Q: The target is a NUDIX domain-containing protein from Rhodobacterales.

Target sequence: MSGFDGDVPERFTGAKVALLNGGRLISIQRDDRADIPWPAAWDLPGGGREGNETPEQCALRETQEELGLNIPEEALIWRRAFVSTTDPEAAGWFFVARISPDHVGRIRLGNEGQRWRQMEIAQFLRLSDAVPYLQQRLRVYLDDADDQDGRD

Starting minibinder: MSEEELEELEEELEGEEPTPEEVEEVERRLPFLVRFTNIFVKSPRLKRSEEVKEILLGQLNYSLRQVGSKGDEEFAEIVIRYKNAIVKRYLQ

A model of the two together, with the target as the first chain:
């Protein structure tokens, strides 16, 4: 699924990033509050745009704020604009990054979220209490990666 | 409630819509769901974008599963009727 049925909006509201350590990813469980989206769901790092930052800057800033990780922009290996989940007239960006076991060992949960977990990608995709649109977006990446396999 | 029990309840309640009092209860207990729904149903993209429809339906389904997982069967019925009304009016 390519994201939009027309021109990609220039405005974006936020960015999410799947931080992959081999076949595993880092998930953060959201607070269990009725006044936020997806309460208690297993989420991926990311959040709303601040100032005039780029989508990449947004994803990396949120990763630092939520998990204490400072990853280089070069770790971002894939990106795509989708419909914003807060404003259907805007974009939301989805990134994939490769990280290392050393990065995982340095994770320190920030002020948001209840807890974090490293889990198998397949596990995240089958959870009934993961954020559904993020499961879909991760599948788009995985399908795209499979299509690119062997095309060096 | 198990996911299987919730699916059976949705089948039993197919086509049922909420009363005004039930809509108010959804707003009181799930204020984000109602705000989210109201934003998305007003979007011109709703009718022409499968992704916009999937995002809206995804939040409705997630909220229903959360209510069911907490064992609040009576409120789950109300949320099902709320979802039915949104689907009938905007997603068909």
């Amino acid at each position: 699924m390519s994201g939009f049925d027309g021109d990609v909006p220039e405005r974006f509201t936020g960015a999410k990033v799947a931080l992959l350590n081999g076949g595993r990813l880092i998930s953060i469980q959201r607070d269990d509050r009725a006044d936020i989206p997806w309460p208690a769901a297993w989420d991926l790092p990311g959040g709303g745009r601040e100032g005039n930052e780029t989508p990449e800057q947004c994803a990396l800033r949120e990763t630092q704020e939520e998990l204490g990780l400072n990853i280089p922009e070069e770790a971002l290996i894939w990106r795509r604009a989708f419909v914003s989940t807060t404003d259907p007239e805007a974009a939301g960006w989805f990134f994939v990054a490769r990280i290392s076991p050393d990065h995982v060992g340095r994770i320190r949960l920030g002020n948001e979220g209840q807890r974090w977990r490293q889990m198998e990608i397949a596990q995240f995709l089958r959870l009934s209490d993961a954020v559904p649109y993020l499961q879909q977006r991760l599948r788009v990446y995985l399908d795209d990666a499979d299509d690119q396999d062997g095309r060096d | 409630m198990s996911e299987e029990e919730l699916e059976e309840l949705e089948e039993e309640l197919e086509g049922e819509e909420p009363t005004p009092e039930e809509v108010e209860e959804v707003e009181r207990r799930l204020p984000f769901l109602v705000r989210f729904t109201n934003i998305f149903v007003k979007s011109p993209r709703l009718k022409r974008s499968e992704e916009v429809k999937e995002i809206l339906l995804g939040q409705l389904n997630y909220s229903l599963r959360q209510v069911g997982s907490k064992g609040d069967e009576e409120f789950a019925e109300i949320v099902i009727r709320y979802k039915n009304a949104i689907v009938k009016r905007y997603l068909q």

A: The structures are predicted, and every binding outcome is inferred from them rather than measured.

Q: Binder F40 rests on target T85 and P88, while binder R45 touches target F4 and forms a salt bridge with E89. What does F40→Y + R45→E do?

A: Predicted affinity is lower. Y40 adds hydrogen bonds to the target backbone at S84 and T85, but the salt bridge disappears, as does binder S43's hydrogen bond to target E89. Charge repulsion may contribute.

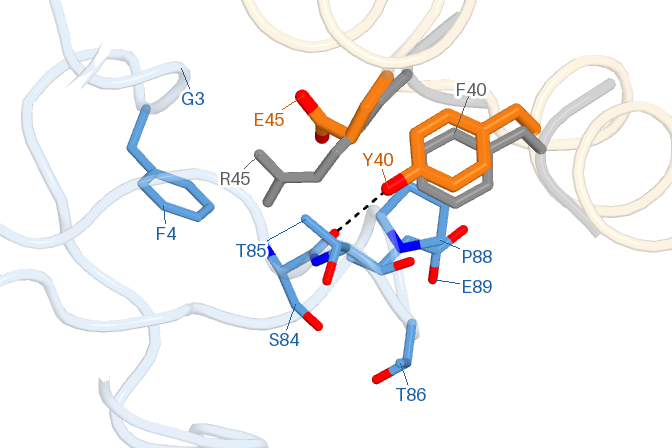
F40→Y + R45→E near target S84, T85, P88 and E89, with old side chains gray, new ones orange and target residues blue. Here and below, any dashes link polar atoms that lie close in one sampled model; the text goes by what most predictions agree on, which may be fewer bonds.

Q: And F32→V + I39→V + R45→E + K70→Y? The original residues contact target A34 through P37, P88, F4 and E89, and D32, respectively.

A: The modelled interaction gets weaker. Salt bridges to target E89 and D32 vanish along with a backbone hydrogen bond to A34, so no single substitution can be blamed.

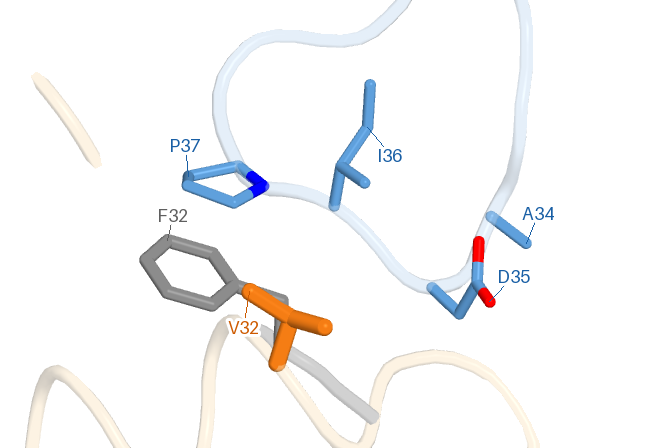
F32→V beside target A34, D35, I36 and P37.

Q: Binder S43 meets target P88 and E89. Binder Y62 lies against target W38 and D129 and hydrogen-bonds to the P39 and A41 backbone. What about S43→W + Y62→W?

A: Computed binding goes down. W43 keeps serine's partners, and W62 reaches target A130 and P132 but loses the A41 hydrogen bond. Binder R45 and E51 also lose contacts, suggesting that the added bulk disturbs the fit.

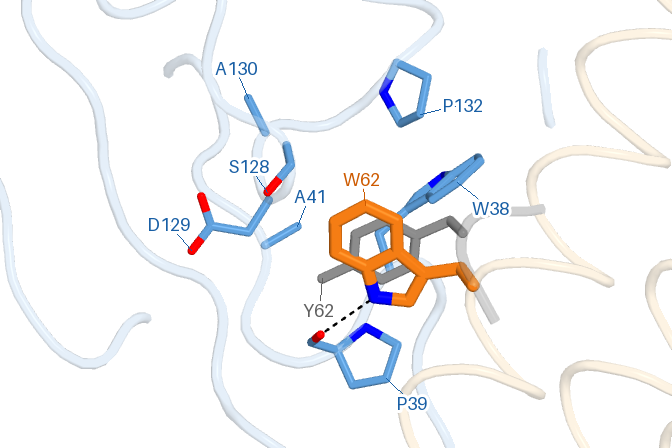
Y62→W among target W38, P39, A41 and D129.

Q: Binder P31 sits against target A34. How does P31→I fare?

A: It is a far poorer predicted binder. No reliable bound arrangement emerges, so contacts cannot explain why; proline's rigidity may help shape this end of its helix.

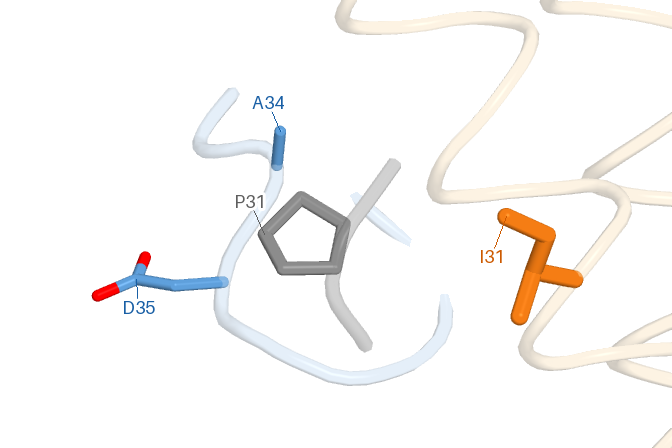
P31→I near target A34 and D35, with the mutant overlaid on the parent's pose.

Q: What if R45→H alone replaces the arginine paired with target E89?

A: Predicted affinity is lower. Histidine only grazes target G3, F4 and P88. Shorter and mostly uncharged, it probably suits this acidic spot less well.

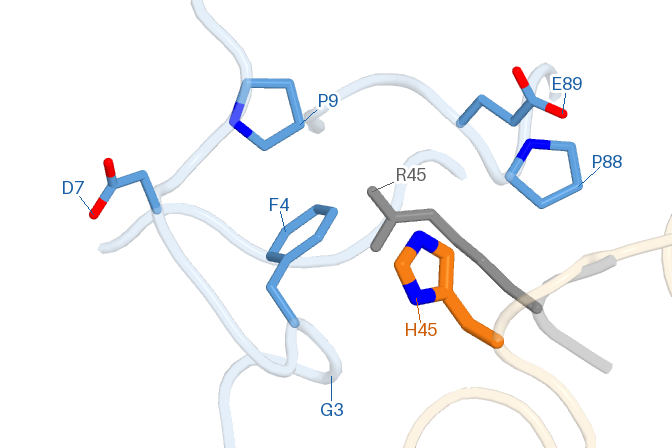
R45→H near target G3, F4, P88 and E89.

Q: Binder R29 just brushes target A34. Does R29→L matter?

A: Computed binding is about level, and the parent sequence stays. Leucine is equally peripheral, which may explain the tolerance.

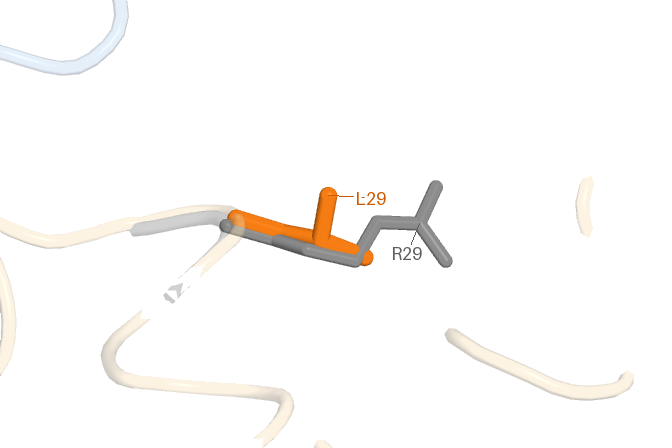
R29→L, with no target residue close enough to draw.

Q: What about L30→F + R35→G + F40→Y + Y62→R? Binder L30 and R35 skim target A34 and D35, while the two aromatics lie on the target patches around T85 and W38.

A: The modelled interaction gets much weaker, and the binder cannot be placed with confidence. Losing the ring at 62 or putting flexible glycine in a helix could hurt, but the effects are not separable.

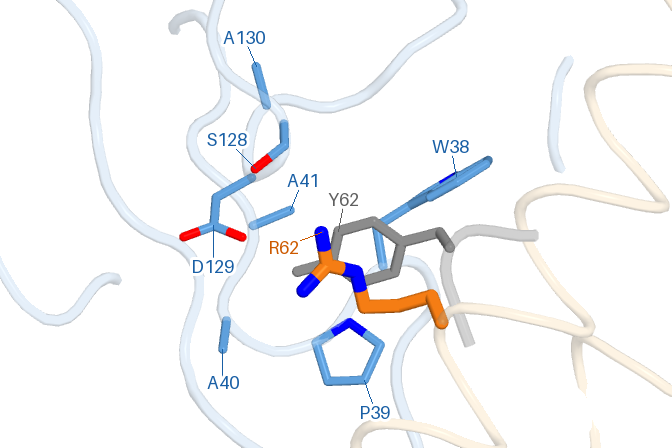
Y62→R with target W38, P39, A41 and D129.

Q: How does R45→K compare, given arginine's contacts with target F4 and E89?

A: Predicted affinity is essentially unchanged, and the mutant is not kept. Lysine trades those contacts for a hydrogen bond to the target P88 backbone. A long, positive side chain may matter more than the exact salt bridge.

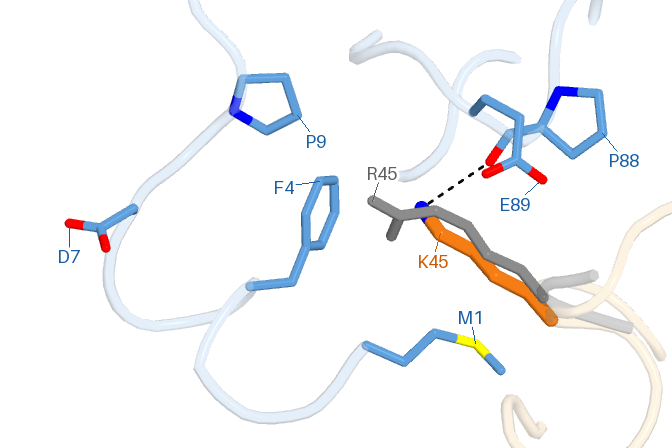
R45→K beside target F4, P88 and E89.

Q: Binder R48 lightly touches target D5, and binder G58 just reaches target W38 and P132. What follows from R48→I + G58→N?

A: Computed binding goes down sharply. I48 has no lasting partner, N58 presses on target P132, and binder S43 loses its contacts. Crowding at 58 or the lost charge at 48 could be responsible.

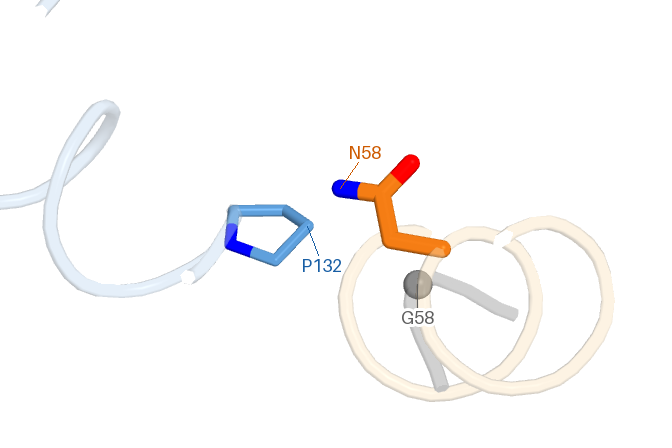
G58→N next to target P132.

Q: Suppose R45→F puts a ring where arginine meets target F4 and E89?

A: That mutant is a poorer predicted binder. Phenylalanine lies against target E89 without pairing with its charge, and binder S43's hydrogen bond goes too. This again suggests a preference for positive charge at 45.

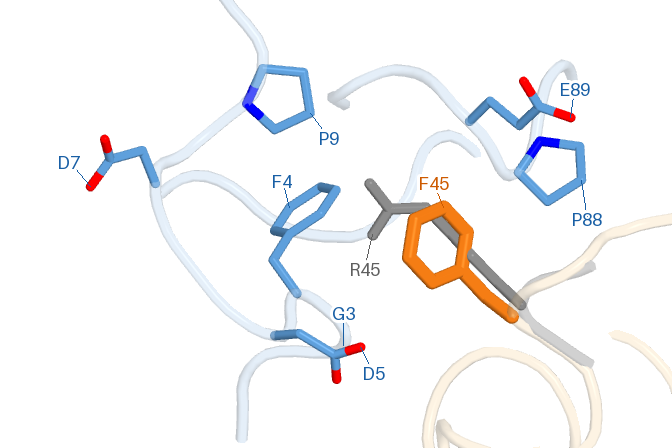
R45→F near target F4, P88 and E89.

Q: Binder P44 grazes target E89, and binder E54 grazes target M1 and Q136. What does P44→R + E54→D give?

A: Predicted affinity is higher, and this becomes the parent sequence. R44 forms a salt bridge and a backbone hydrogen bond with target E89, while D54 has no persistent contact. The new charge pair is a plausible reason, though neither substitution is tested alone.

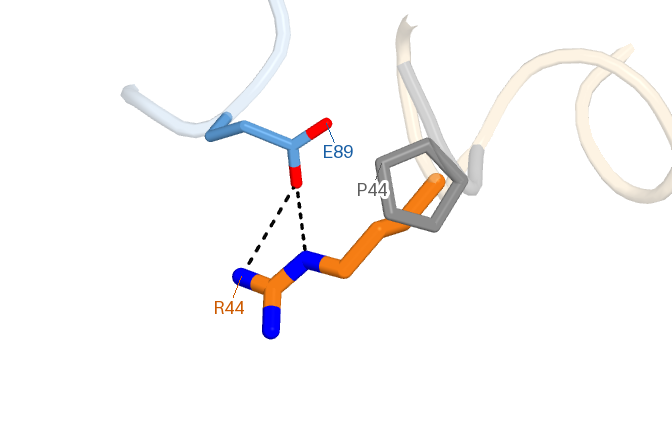
P44→R beside target E89.

Q: On that parent, what does R48→P do to a position with only a faint contact to target D5?

A: The modelled interaction gets weaker. P48 makes no stable contact, and despite gains elsewhere, binder S43 and R44 lose their bonds to target E89. Proline may distort the helix that positions them.

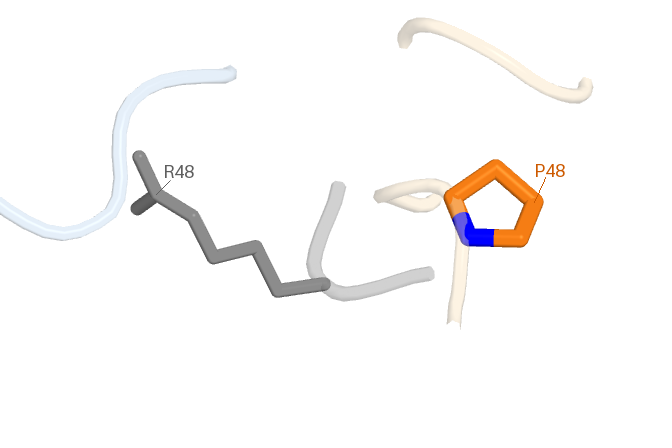
R48→P, with the parent overlaid on the mutant's pose and no target residue near enough to draw.

Q: Binder Q59 leans on target W38. How about Q59→Y?

A: Computed binding goes up, and the substitution is carried forward. Tyrosine keeps that contact and hydrogen-bonds to the target T85 backbone, while binder F36 picks up target P37 and T86. Bridging two target loops probably helps.

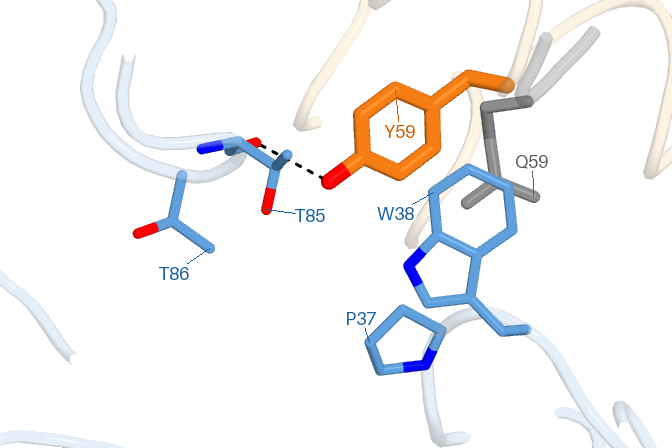
Q59→Y among target P37, W38, T85 and T86.

Q: Consider F32→G + R44→P + V52→A + Y59→Q, which includes two reversions. In the parent, these residues respectively cover target D35 through P37, only brush E89, rest on V83, and link W38 with T85.

A: This is a better predicted binder and the new parent sequence. G32 makes a backbone hydrogen bond with target A34, and binder P31 and R35 gain contacts on the same loop. Q59 lies on target P37 and W38, while binder P44 and A52 hardly engage. Removing the ring at 32 may let the helix settle closer, but the credit belongs to the combination.

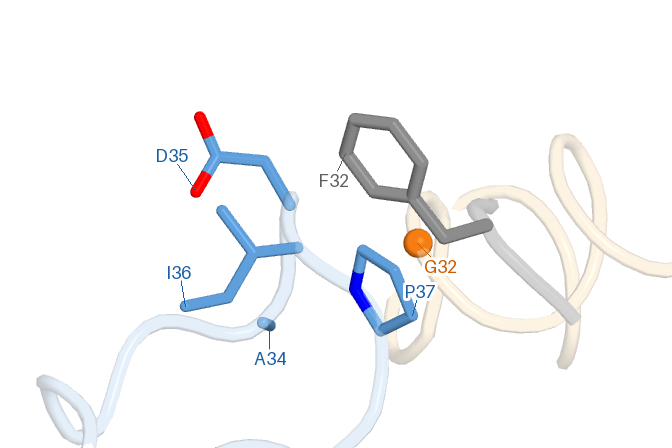
F32→G alongside target A34, D35, I36 and P37.

Q: What about R29→E + D54→Q + Q59→A + Y62→F? The first two positions skim target A34 and M1; the others meet target W38, with binder Y62 also bonding to the target P39 and A41 backbone.

A: Predicted affinity holds about steady, so the parent stays. E29 and Q54 remain marginal. F62 loses the hydrogen bonds but adds target P132, and both it and binder A59 still touch target W38, which may suffice.

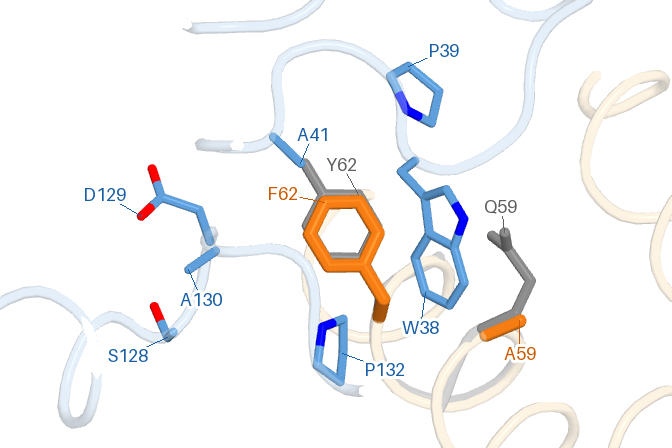
Q59→A + Y62→F near target W38, A41, D129 and P132.

Q: And just Q59→A + Y62→F, at those two positions against target W38?

A: Again, computed binding hardly moves and the parent is retained. The same packing appears, suggesting that tyrosine's hydroxyl is dispensable, at least in this pairing.

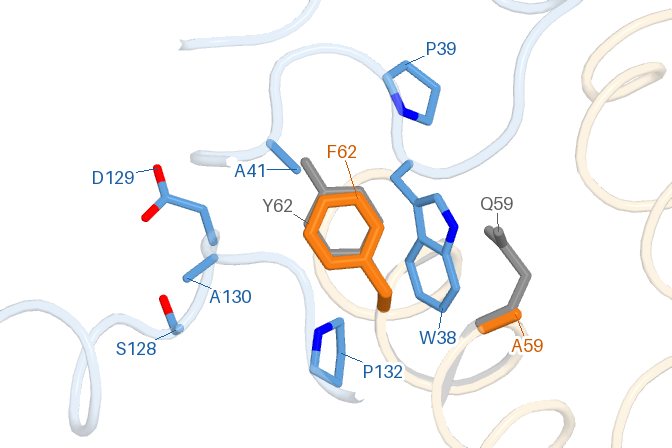
Q59→A + Y62→F with target W38, P39, A41 and P132.

Q: Binder G58 makes only glancing contact with target W38 and P132. What happens with G58→I?

A: Predicted affinity is far lower, although isoleucine now packs against both. The contacts alone do not explain this. Together with the mutant containing G58→N, it suggests that the helix needs a close approach that a bulky side chain obstructs.

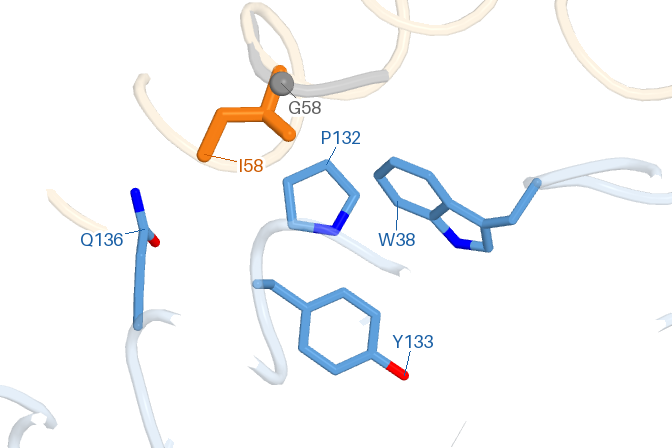
G58→I among target W38, P132, Y133 and Q136.

Q: Binder Q66 hydrogen-bonds to the target P39 backbone. What does Q66→R change?

A: The modelled interaction is about as strong, and the substitution is not adopted. Arginine forms a salt bridge with target D32 instead, apparently an even trade.

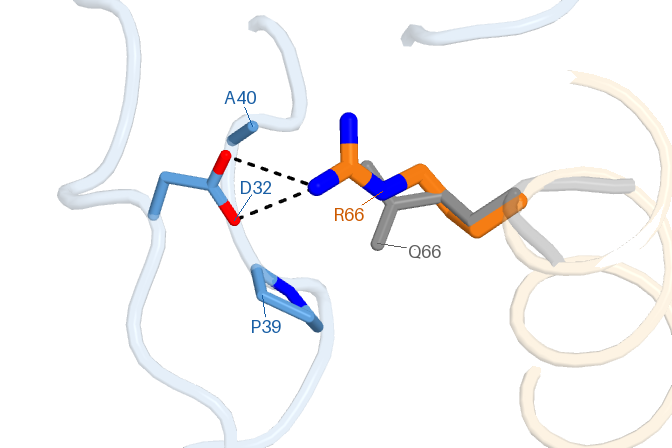
Q66→R near target D32, P39 and A40.

Q: Which design ranks highest overall?

A: The parent sequence that differs from the start by F32→G + V52→A + E54→D. It is a far better predicted binder than the starting design, with a confidently modelled interface.

Its sequence: MSEEELEELEEELEGEEPTPEEVEEVERRLPGLVRFTNIFVKSPRLKRSEEAKDILLGQLNYSLRQVGSKGDEEFAEIVIRYKNAIVKRYLQ

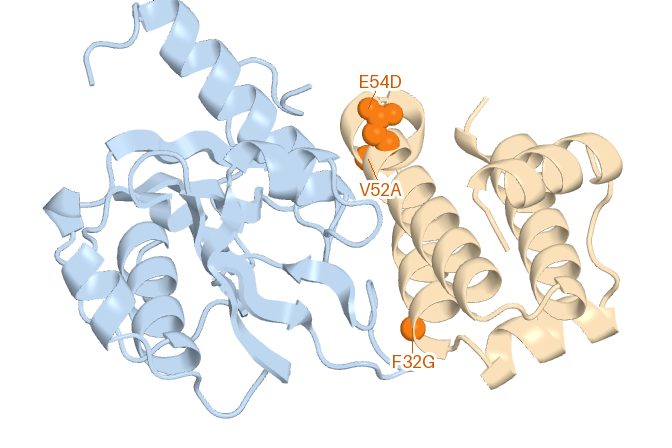
The whole complex, with the target pale blue, the binder pale orange and side chains that differ from the start as orange spheres.

Q: What does this target want from a binder?

A: Along the target loop from A34 to P39, the predictions favor proline at binder position 31, glycine at 58 and a phenylalanine or tyrosine ring at 62. Glycine at 32 does well in combination, and position 59 accepts several sizes.

Around target V83 through E89, the modelled interface uses hydrophobic binder residues I39, F40 and I55, a hydrogen bond from S43, and a long positive side chain at 45, either arginine or lysine. Binder R48 and E51 pair with target E89 and R137, respectively, though positions 51 and 55 are never varied.

The predictions argue against bulk at 58, isoleucine in place of proline at 31, proline at 48 and loss of the positive charge at 45. Extra contacts alone do not ensure higher predicted affinity.